Researcher: The target is the transcriptional regulator MraZ from the Patescibacteria group.

Target sequence: MFLGTYCPNLIGKGRIALPKKIREQLVSNKIVLTVGFEKCIFGFDEKDWEEIVKPELSRPFFSDAEGRDLRRKMCMEAMVIKLGAQGRIVIPEAMMEYAGIKDKLTLIGAGDHFEIWENSRWVEYKKKIEKENI

Starting binder: SEEYLLKAVNDPEKLFFLSISLRKIARKGGERQKRLLREYDRALERGDKRRAARIAYEMIRSV

A model of the two together, with the target as the first chain:
């Protein structure tokens, strides 16, 4: 499971080192990054993407049109990213723009996946969900 | 709780991540967990969200 909250340094254009606690949960040397639901970036282990996530996204889903459109966008925007030395990755520029990330980001474990947020968006989102749970 | 799962099944984002979690449980589980996942998938395809939530609860509770 991916757990914790981290603020890895943004090293140049889209370069970060994945936190050790996140890297330890990967079973492959690749991840899949895609668009998230709240203007963030979702990250998955490539094995989980291929075996679990991609089949779920491909399943006939007859709920509402919003859910179907979101699943299509996640598949269309997904990119396989290879881990470099010390768990370094390059976040695609289009995803950086989607998430509004320029200089500071927050990476969180979210159980079956991890998420990359612009730092101030994360702070605001966290306050919102804390109020809804009270 | 089952009530929380019923709310999750009615939210497209929460449903997606719930389904991911259930597929991971079934991958590690025995034939009963795999059968429950198939019943969960069928319930969703039929729009029977209450049944899907009950099956999800059973799968999670038995981990």
């Amino acid at each position: 499971m991916f757990l914790g909250t981290y603020c890895p340094n943004l090293i140049g254009k889209g370069r970060i080192a994945l936190p050790k606690k996140i890297r330890e949960q990967l079973v492959s040397n690749k991840i899949v990054l895609t668009v998230g639901f709240e203007k963030c970036i979702f990250g998955f282990d490539e094995k989980d993407w291929e075996e679990i996530v991609k089949p779920e996204l491909s399943r006939p889903f007859f709920s509402d049109a919003e859910g179907r459109d979101l699943r299509r966008k996640m598949c269309m925007e997904a990119m396989v990213i290879k881990l470099g030395a010390q768990g370094r990755i390059v976040i695609p520029e289009a995803m950086m723009e989607y998430a509004g990330i320029k200089d500071k980001l927050t990476l969180i474990g979210a159980g079956d996946h991890f998420e990359i947020w612009e730092n101030s968006r994360w702070v605001e989102y966290k306050k919102k969900i804390e109020k809804e749970n009270i | 709780s089952e009530e929380y799962l019923l709310k999750a099944v009615n939210d497209p984002e929460k449903l997606f991540f719930l389904s991911i979690s259930l597929r991971k449980i079934a991958r590690k589980g025995g034939e009963r967990q795999k059968r429950l996942l198939r019943e969960y998938d069928r319930a969703l395809e039929r729009g029977d969200k209450r049944r899907a939530a009950r099956i999800a609860y059973e799968m999670i509770r038995s981990v």

Modeller: Every structure and binding effect discussed here is computed, not measured.

Researcher: The first binder variant is I20Q+R27D. I20 rests against target I52, V53 and D112, while R27 forms salt bridges with target D48 and E51. What happens?

Modeller: It underperforms the starting design in silico by a wide margin, so the start remains the incumbent. No reliable bound arrangement emerges. Plausibly, glutamine suits the hydrophobic patch poorly and aspartate repels the target's acids, but either swap could be responsible.

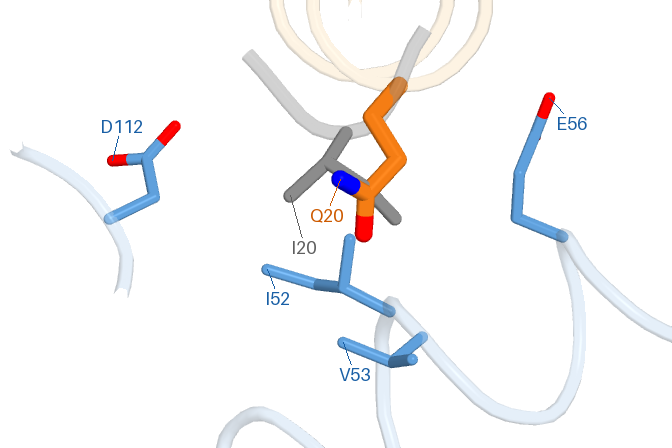
I20Q near target I52, V53, E56 and D112, with the old side chain gray, the new one orange and target residues blue. Each close-up shows one of several predicted models, with close polar atoms joined by dashes; some don't hold up in repeat predictions, and the text doesn't count them.

Researcher: What about S19R+E45Y? Binder S19 hydrogen-bonds to target E56, and binder E45 only grazes target R59.

Modeller: The pair is predicted to be deleterious and is dropped. The binder's placement is too uncertain for contacts to explain why.

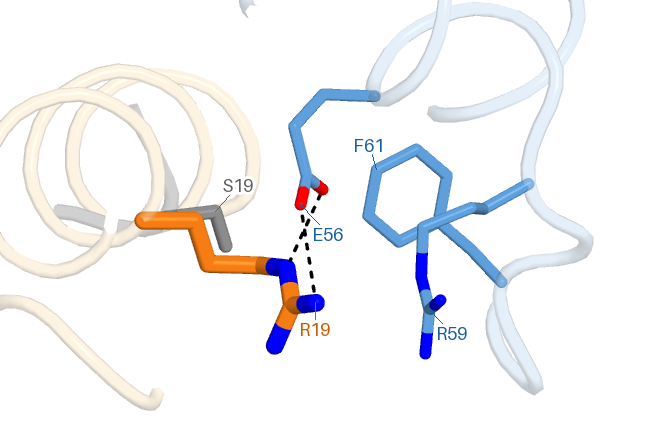
S19R beside target E56, R59 and F61.

Researcher: In P12V+K24M, the old proline touches target G67. The lysine lies against target I52 and pairs with the charges of D48 and D112.

Modeller: This variant outperforms the start in silico and becomes the incumbent. V12 meets target F62 and E66, M24 lies along target D48, I52 and D112, and binder F16 gains target L70. Added nonpolar packing may outweigh the lost salt bridges, though the two swaps' shares are unclear.

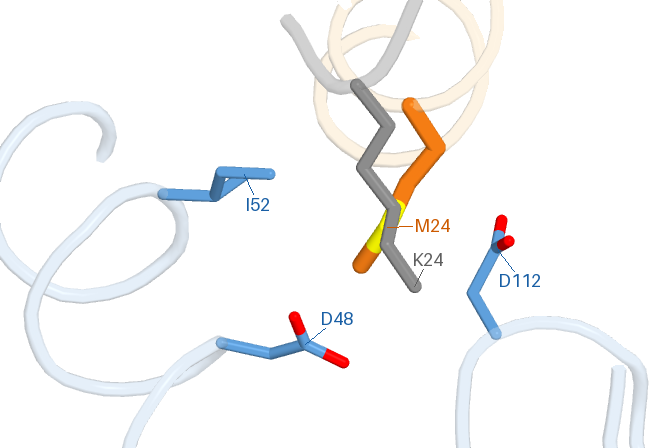
K24M among target D48, I52 and D112.

Researcher: How does S21A+D41E fare? Binder S21 hydrogen-bonds to target D112, and binder D41 has a salt bridge to target R59.

Modeller: It underperforms in silico, so the incumbent stays. E41 keeps the bridge and adds packing against target R59, while A21 hardly reaches target D112. Losing the serine hydroxyl is the likelier cost, although it is not isolated.

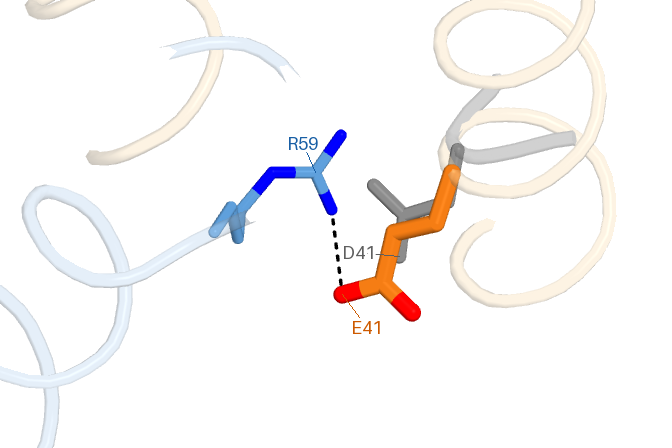
D41E next to target R59.

Researcher: S21K+R23Q changes that serine along with binder R23, which touches target I52 and bridges to E56, close to the like charge of R59.

Modeller: The predicted effect is deleterious, and neither swap is kept. K21 makes scant contact with target D112. Q23 still touches target I52 but offers E56 a hydrogen bond in place of a salt bridge. Both changes may weaken the polar pairing.

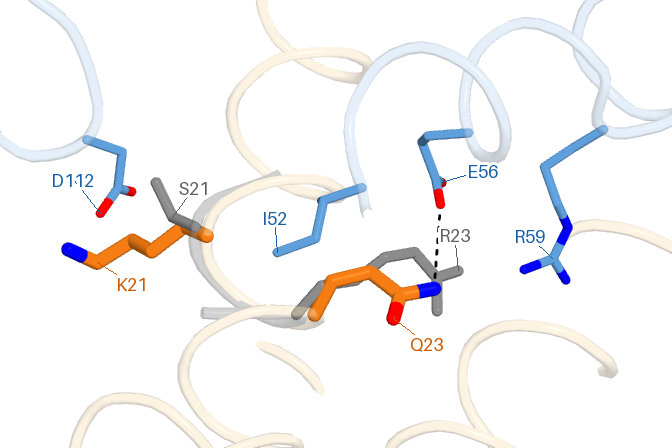
R23Q and S21K with target I52, E56, R59 and D112.

Researcher: Consider F16N+R27F. Binder F16 sits among target V53, E56, L57, F62, L70 and M74. Binder R27 bridges to target D48 and E51 and touches I52.

Modeller: It heavily underperforms the incumbent in silico. N16 retains only target L70 and adds a hydrogen bond to R71, while F27 leans on target E51 and I52 without salt bridges. Emptying a largely hydrophobic pocket and removing charge pairs probably both hurt.

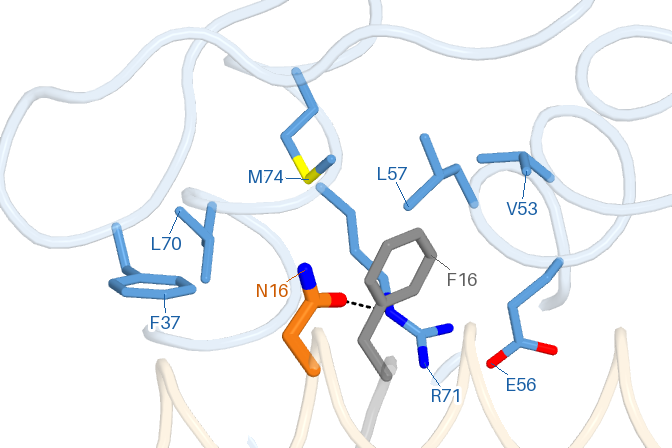
F16N amid target V53, L57, L70, R71 and M74.

Researcher: F16L+F17M changes the same pocket residue and its neighbour F17, which contacts target F37, F42, F44 and H113.

Modeller: Together they are predicted to be beneficial, and both enter the incumbent. L16 keeps the pocket contacts except target V53, and M17 touches target F37, F42 and H113. Aromatic rings appear unnecessary here. More adaptable hydrophobic chains may fit better, but the contacts alone do not explain the gain.

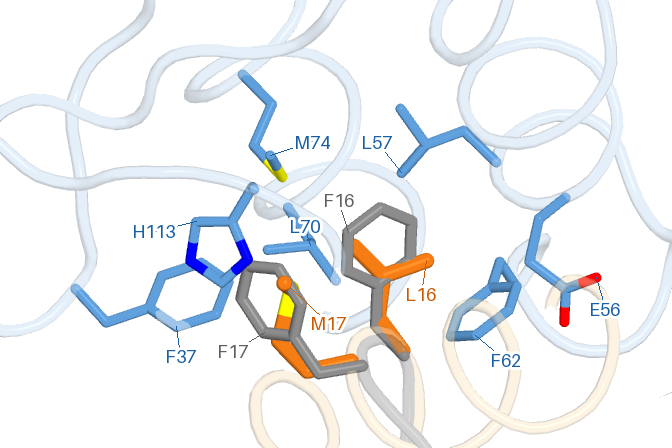
F16L and F17M with target F37, L57, F62, L70, M74 and H113.

Researcher: And I20L+E45V? At this point binder I20 touches target I52 and V53, and binder E45 forms a salt bridge with target R59.

Modeller: That variant underperforms in silico and is set aside. L20 additionally reaches target F44 and E56, V45 has no lasting contact, and binder R27 loses its bridge to target E51. The missing charge pairs may cost more than leucine's extra reach provides.

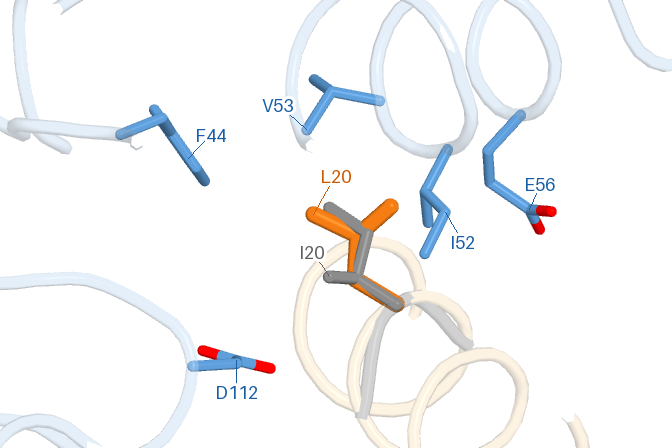
I20L near target F44, I52, V53 and E56.

Researcher: S19N+I20V alters the same isoleucine, plus the serine that rests on target E56 and hydrogen-bonds to it. What is the result?

Modeller: It outperforms the incumbent in silico and replaces it. N19 preserves the bond to target E56, and V20 still touches target I52 and V53. Binder M17 gains target F44 and binder E45 gains target F61, although some contacts go, including that of binder L15 with F61. The helix may settle more comfortably, but neither swap can take sole credit.

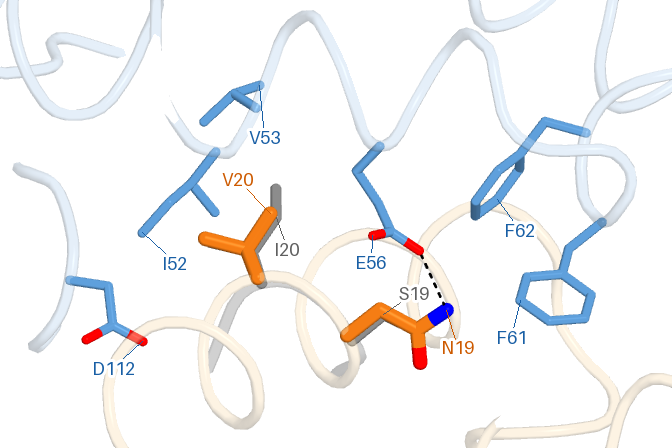
I20V and S19N beside target I52, V53, E56 and F61.

Researcher: V12P alone restores the original proline. The valine currently contacts target F62 and E66.

Modeller: The reversal is predicted to be deleterious, so V12 stays. P12 touches target E66 but misses F62, and binder R27 and E45 lose packing on target I52 and F61, respectively. This isolates an advantage for valine, probably through its contact with the aromatic ring.

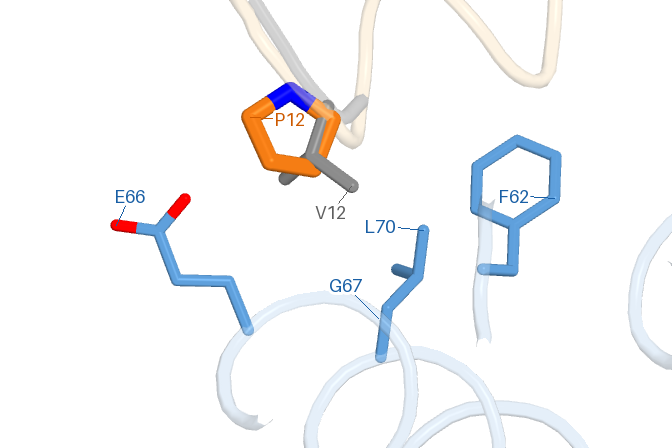
V12P with target F62, E66, G67 and L70.

Researcher: What does L16S do? The leucine lies against target E56, L57, F62, L70 and M74.

Modeller: In silico it underperforms severely, and L16 is retained. S16 reaches only target F62, and new contacts elsewhere do not compensate. A small polar side chain presumably leaves this greasy pocket unfilled.

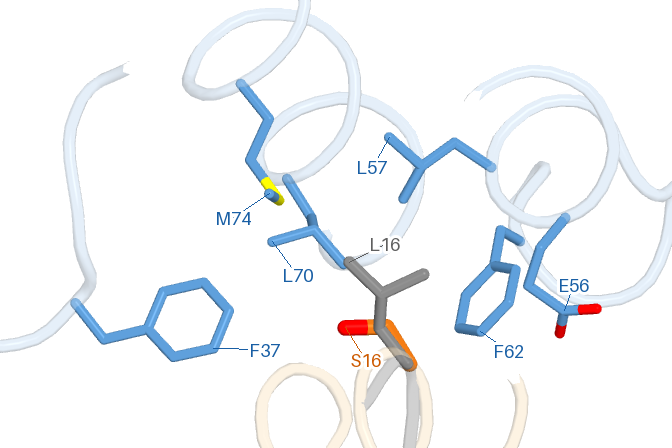
L16S amid target E56, L57, F62, L70 and M74.

Researcher: Take S21G+R23V. S21 supplies the hydrogen bond to target D112, while R23 bridges to target E56 and touches I52 and R59.

Modeller: This combination is predicted to be deleterious, leaving the incumbent unchanged. G21 scarcely meets target D112, V23 keeps only target I52, and binder R27 loses its bridge to target D48. Lost polar pairing is a likely cause, and glycine may also loosen the helix.

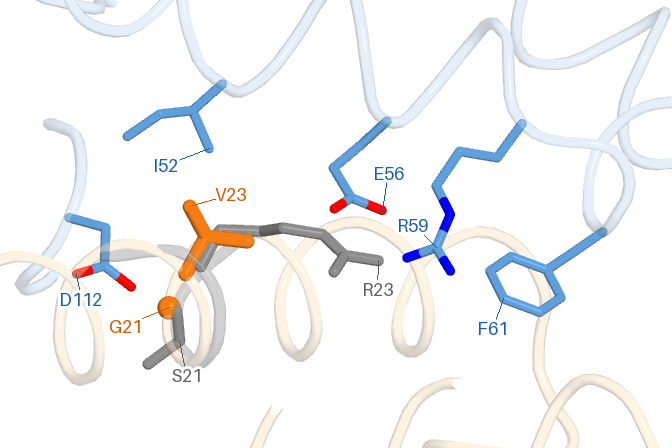
R23V and S21G near target I52, E56, R59 and D112.

Researcher: How about E13Y+L44V? Binder E13 touches target F37 and forms a salt bridge with K73, and binder L44 rests on target F61.

Modeller: It underperforms the incumbent in silico by a large margin. Y13 contacts target F37 and L70 but gives up the bridge. V44 still touches target F61, whereas binder E45 no longer does. Tyrosine's bulk or valine's weaker helix preference might contribute, but the contacts do not clearly explain so large a drop.

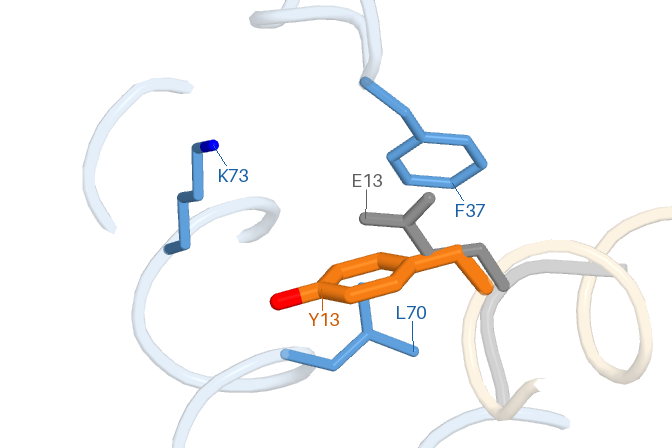
E13Y beside target F37, L70 and K73.

Researcher: E45M is a single swap in the binder's third helix, where the glutamate lies against target F61.

Modeller: It is predicted to be beneficial and joins the incumbent. M45 covers target P60 as well as F61, although binder E13 loses its bridge to target K73. A long, flexible, nonpolar chain seems to suit this loop. Hydrophobicity alone may not suffice, since tyrosine and valine here belong to underperforming pairs.

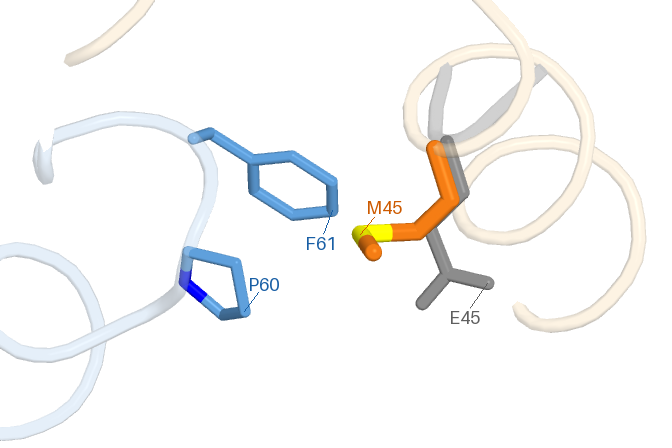
E45M next to target P60 and F61.

Researcher: In E13D+L15I, the old glutamate touches target F37 and the old leucine touches target F62. How do they fare?

Modeller: The variant underperforms in silico and is not adopted. D13 keeps target F37, I15 contacts target F61 instead of F62, and binder D41 loses F61. Isoleucine's branching may disturb the fit against the loop, though the shorter acid could also matter.

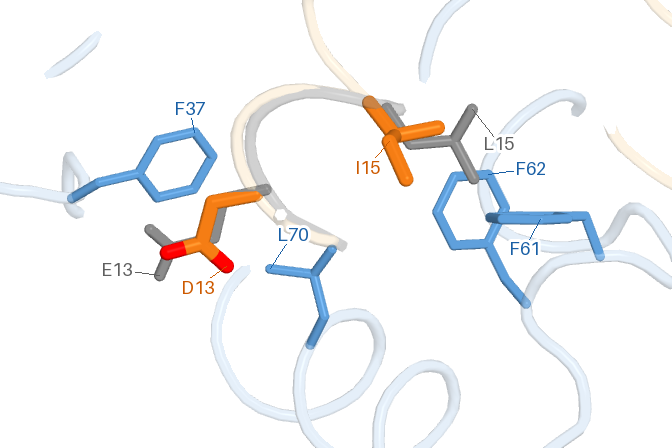
E13D and L15I with target F37, F61 and F62.

Researcher: L15V+L16S changes both the leucine on target F62 and the one in the pocket around target L57, L70 and M74.

Modeller: The prediction is deleterious, so both leucines stay. V15 touches target F61 and F62, while S16 again keeps only F62. The vacated pocket probably explains the loss. It is milder than with L16S alone, but the incumbent differs, so this does not establish a rescue by valine.

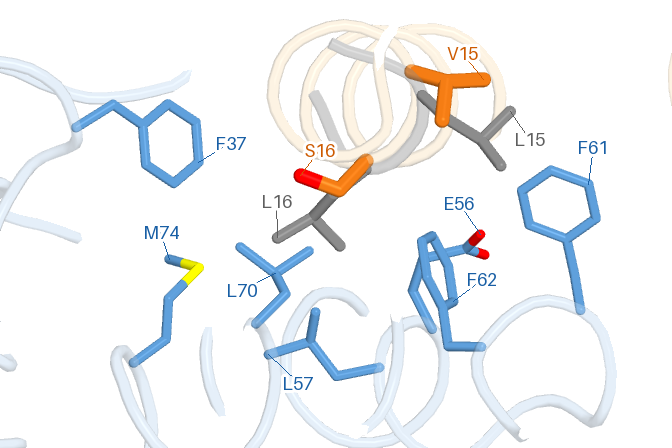
L16S and L15V among target L57, F61, F62, L70 and M74.

Researcher: What of E13D+L15E, again starting from binder E13 on target F37 and binder L15 on target F62?

Modeller: It is predicted to be strongly deleterious and is discarded. D13 holds target F37 and E15 moves to target F61, which binder D41 and L44 both lose. Since E13D+L15I shares the aspartate and the incumbent, the extra penalty points to glutamate at 15, probably because a charge sits poorly against the aromatic loop.

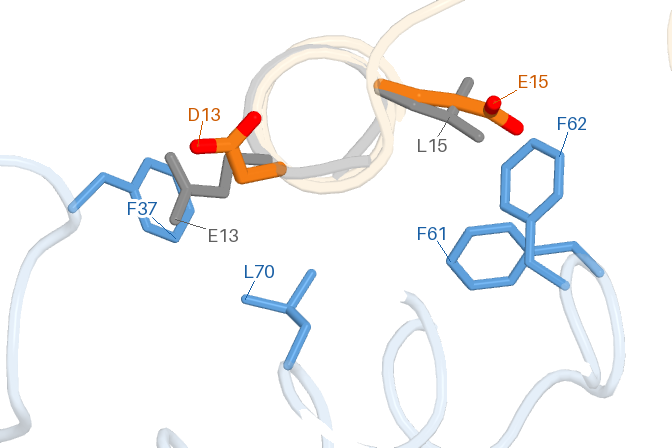
E13D and L15E near target F37, F61 and F62.

Researcher: And L16I+R23Q? L16 contacts target E56, L57, F62, L70 and M74, while R23 bridges to target E56 and touches I52 and R59.

Modeller: This pair greatly underperforms the incumbent in silico. I16 gains target F37 but loses M74. Q23 touches target I52 and E56, trading the salt bridge for a hydrogen bond. Both pocket shape and charge may matter, and their effects cannot be separated here.

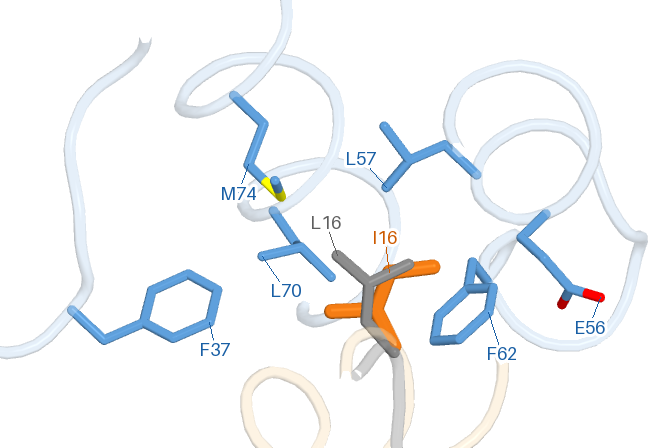
L16I amid target F37, L57, F62, L70 and M74.

Researcher: Which design is best overall?

Modeller: The incumbent carrying P12V+F16L+F17M+S19N+I20V+K24M+E45M. It far outperforms the start in silico, and its interface is modelled with confidence.

Final binder: SEEYLLKAVNDVEKLLMLNVSLRMIARKGGERQKRLLREYDRALMRGDKRRAARIAYEMIRSV

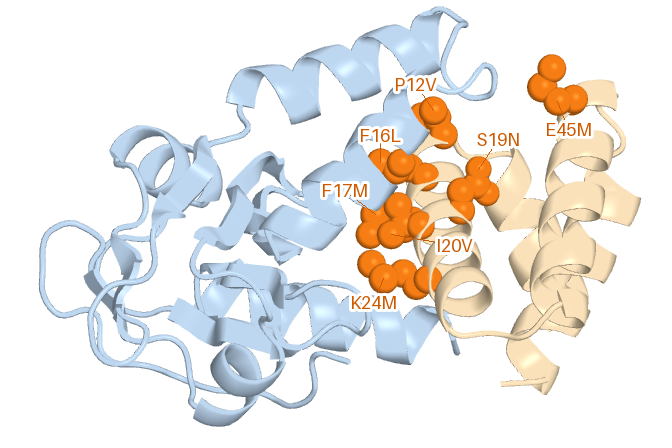
The whole final complex, with the target pale blue, the binder pale orange and side chains that differ from the start as orange spheres.

Researcher: So what does this target want from a binder?

Modeller: The predictions favor a hydrophobic face on the binder's second helix. At its centre, leucine at 16 fills the pocket lined by target L57, F62, L70 and M74. Binder V12 and L15 meet target F62, while L44 and M45 from the third helix cover target F61. Single swaps support the choices at 12, 16 and 45. Binder M17 against target F37, F44 and H113, and binder V20 and M24 around target I52, have support only from paired swaps.

Around that face, the predictions favor partners for the target's acids: hydrogen bonds from binder N19 to target E56 and from binder S21 to target D112, with arginines at 23 and 27 facing target E56, D48 and E51. They argue most clearly against a small polar residue at 16, an acid at 15 and proline at 12. With less certainty, because those swaps come in pairs, they also disfavor a polar residue at 20 and replacing binder E13, S21, R23 or R27.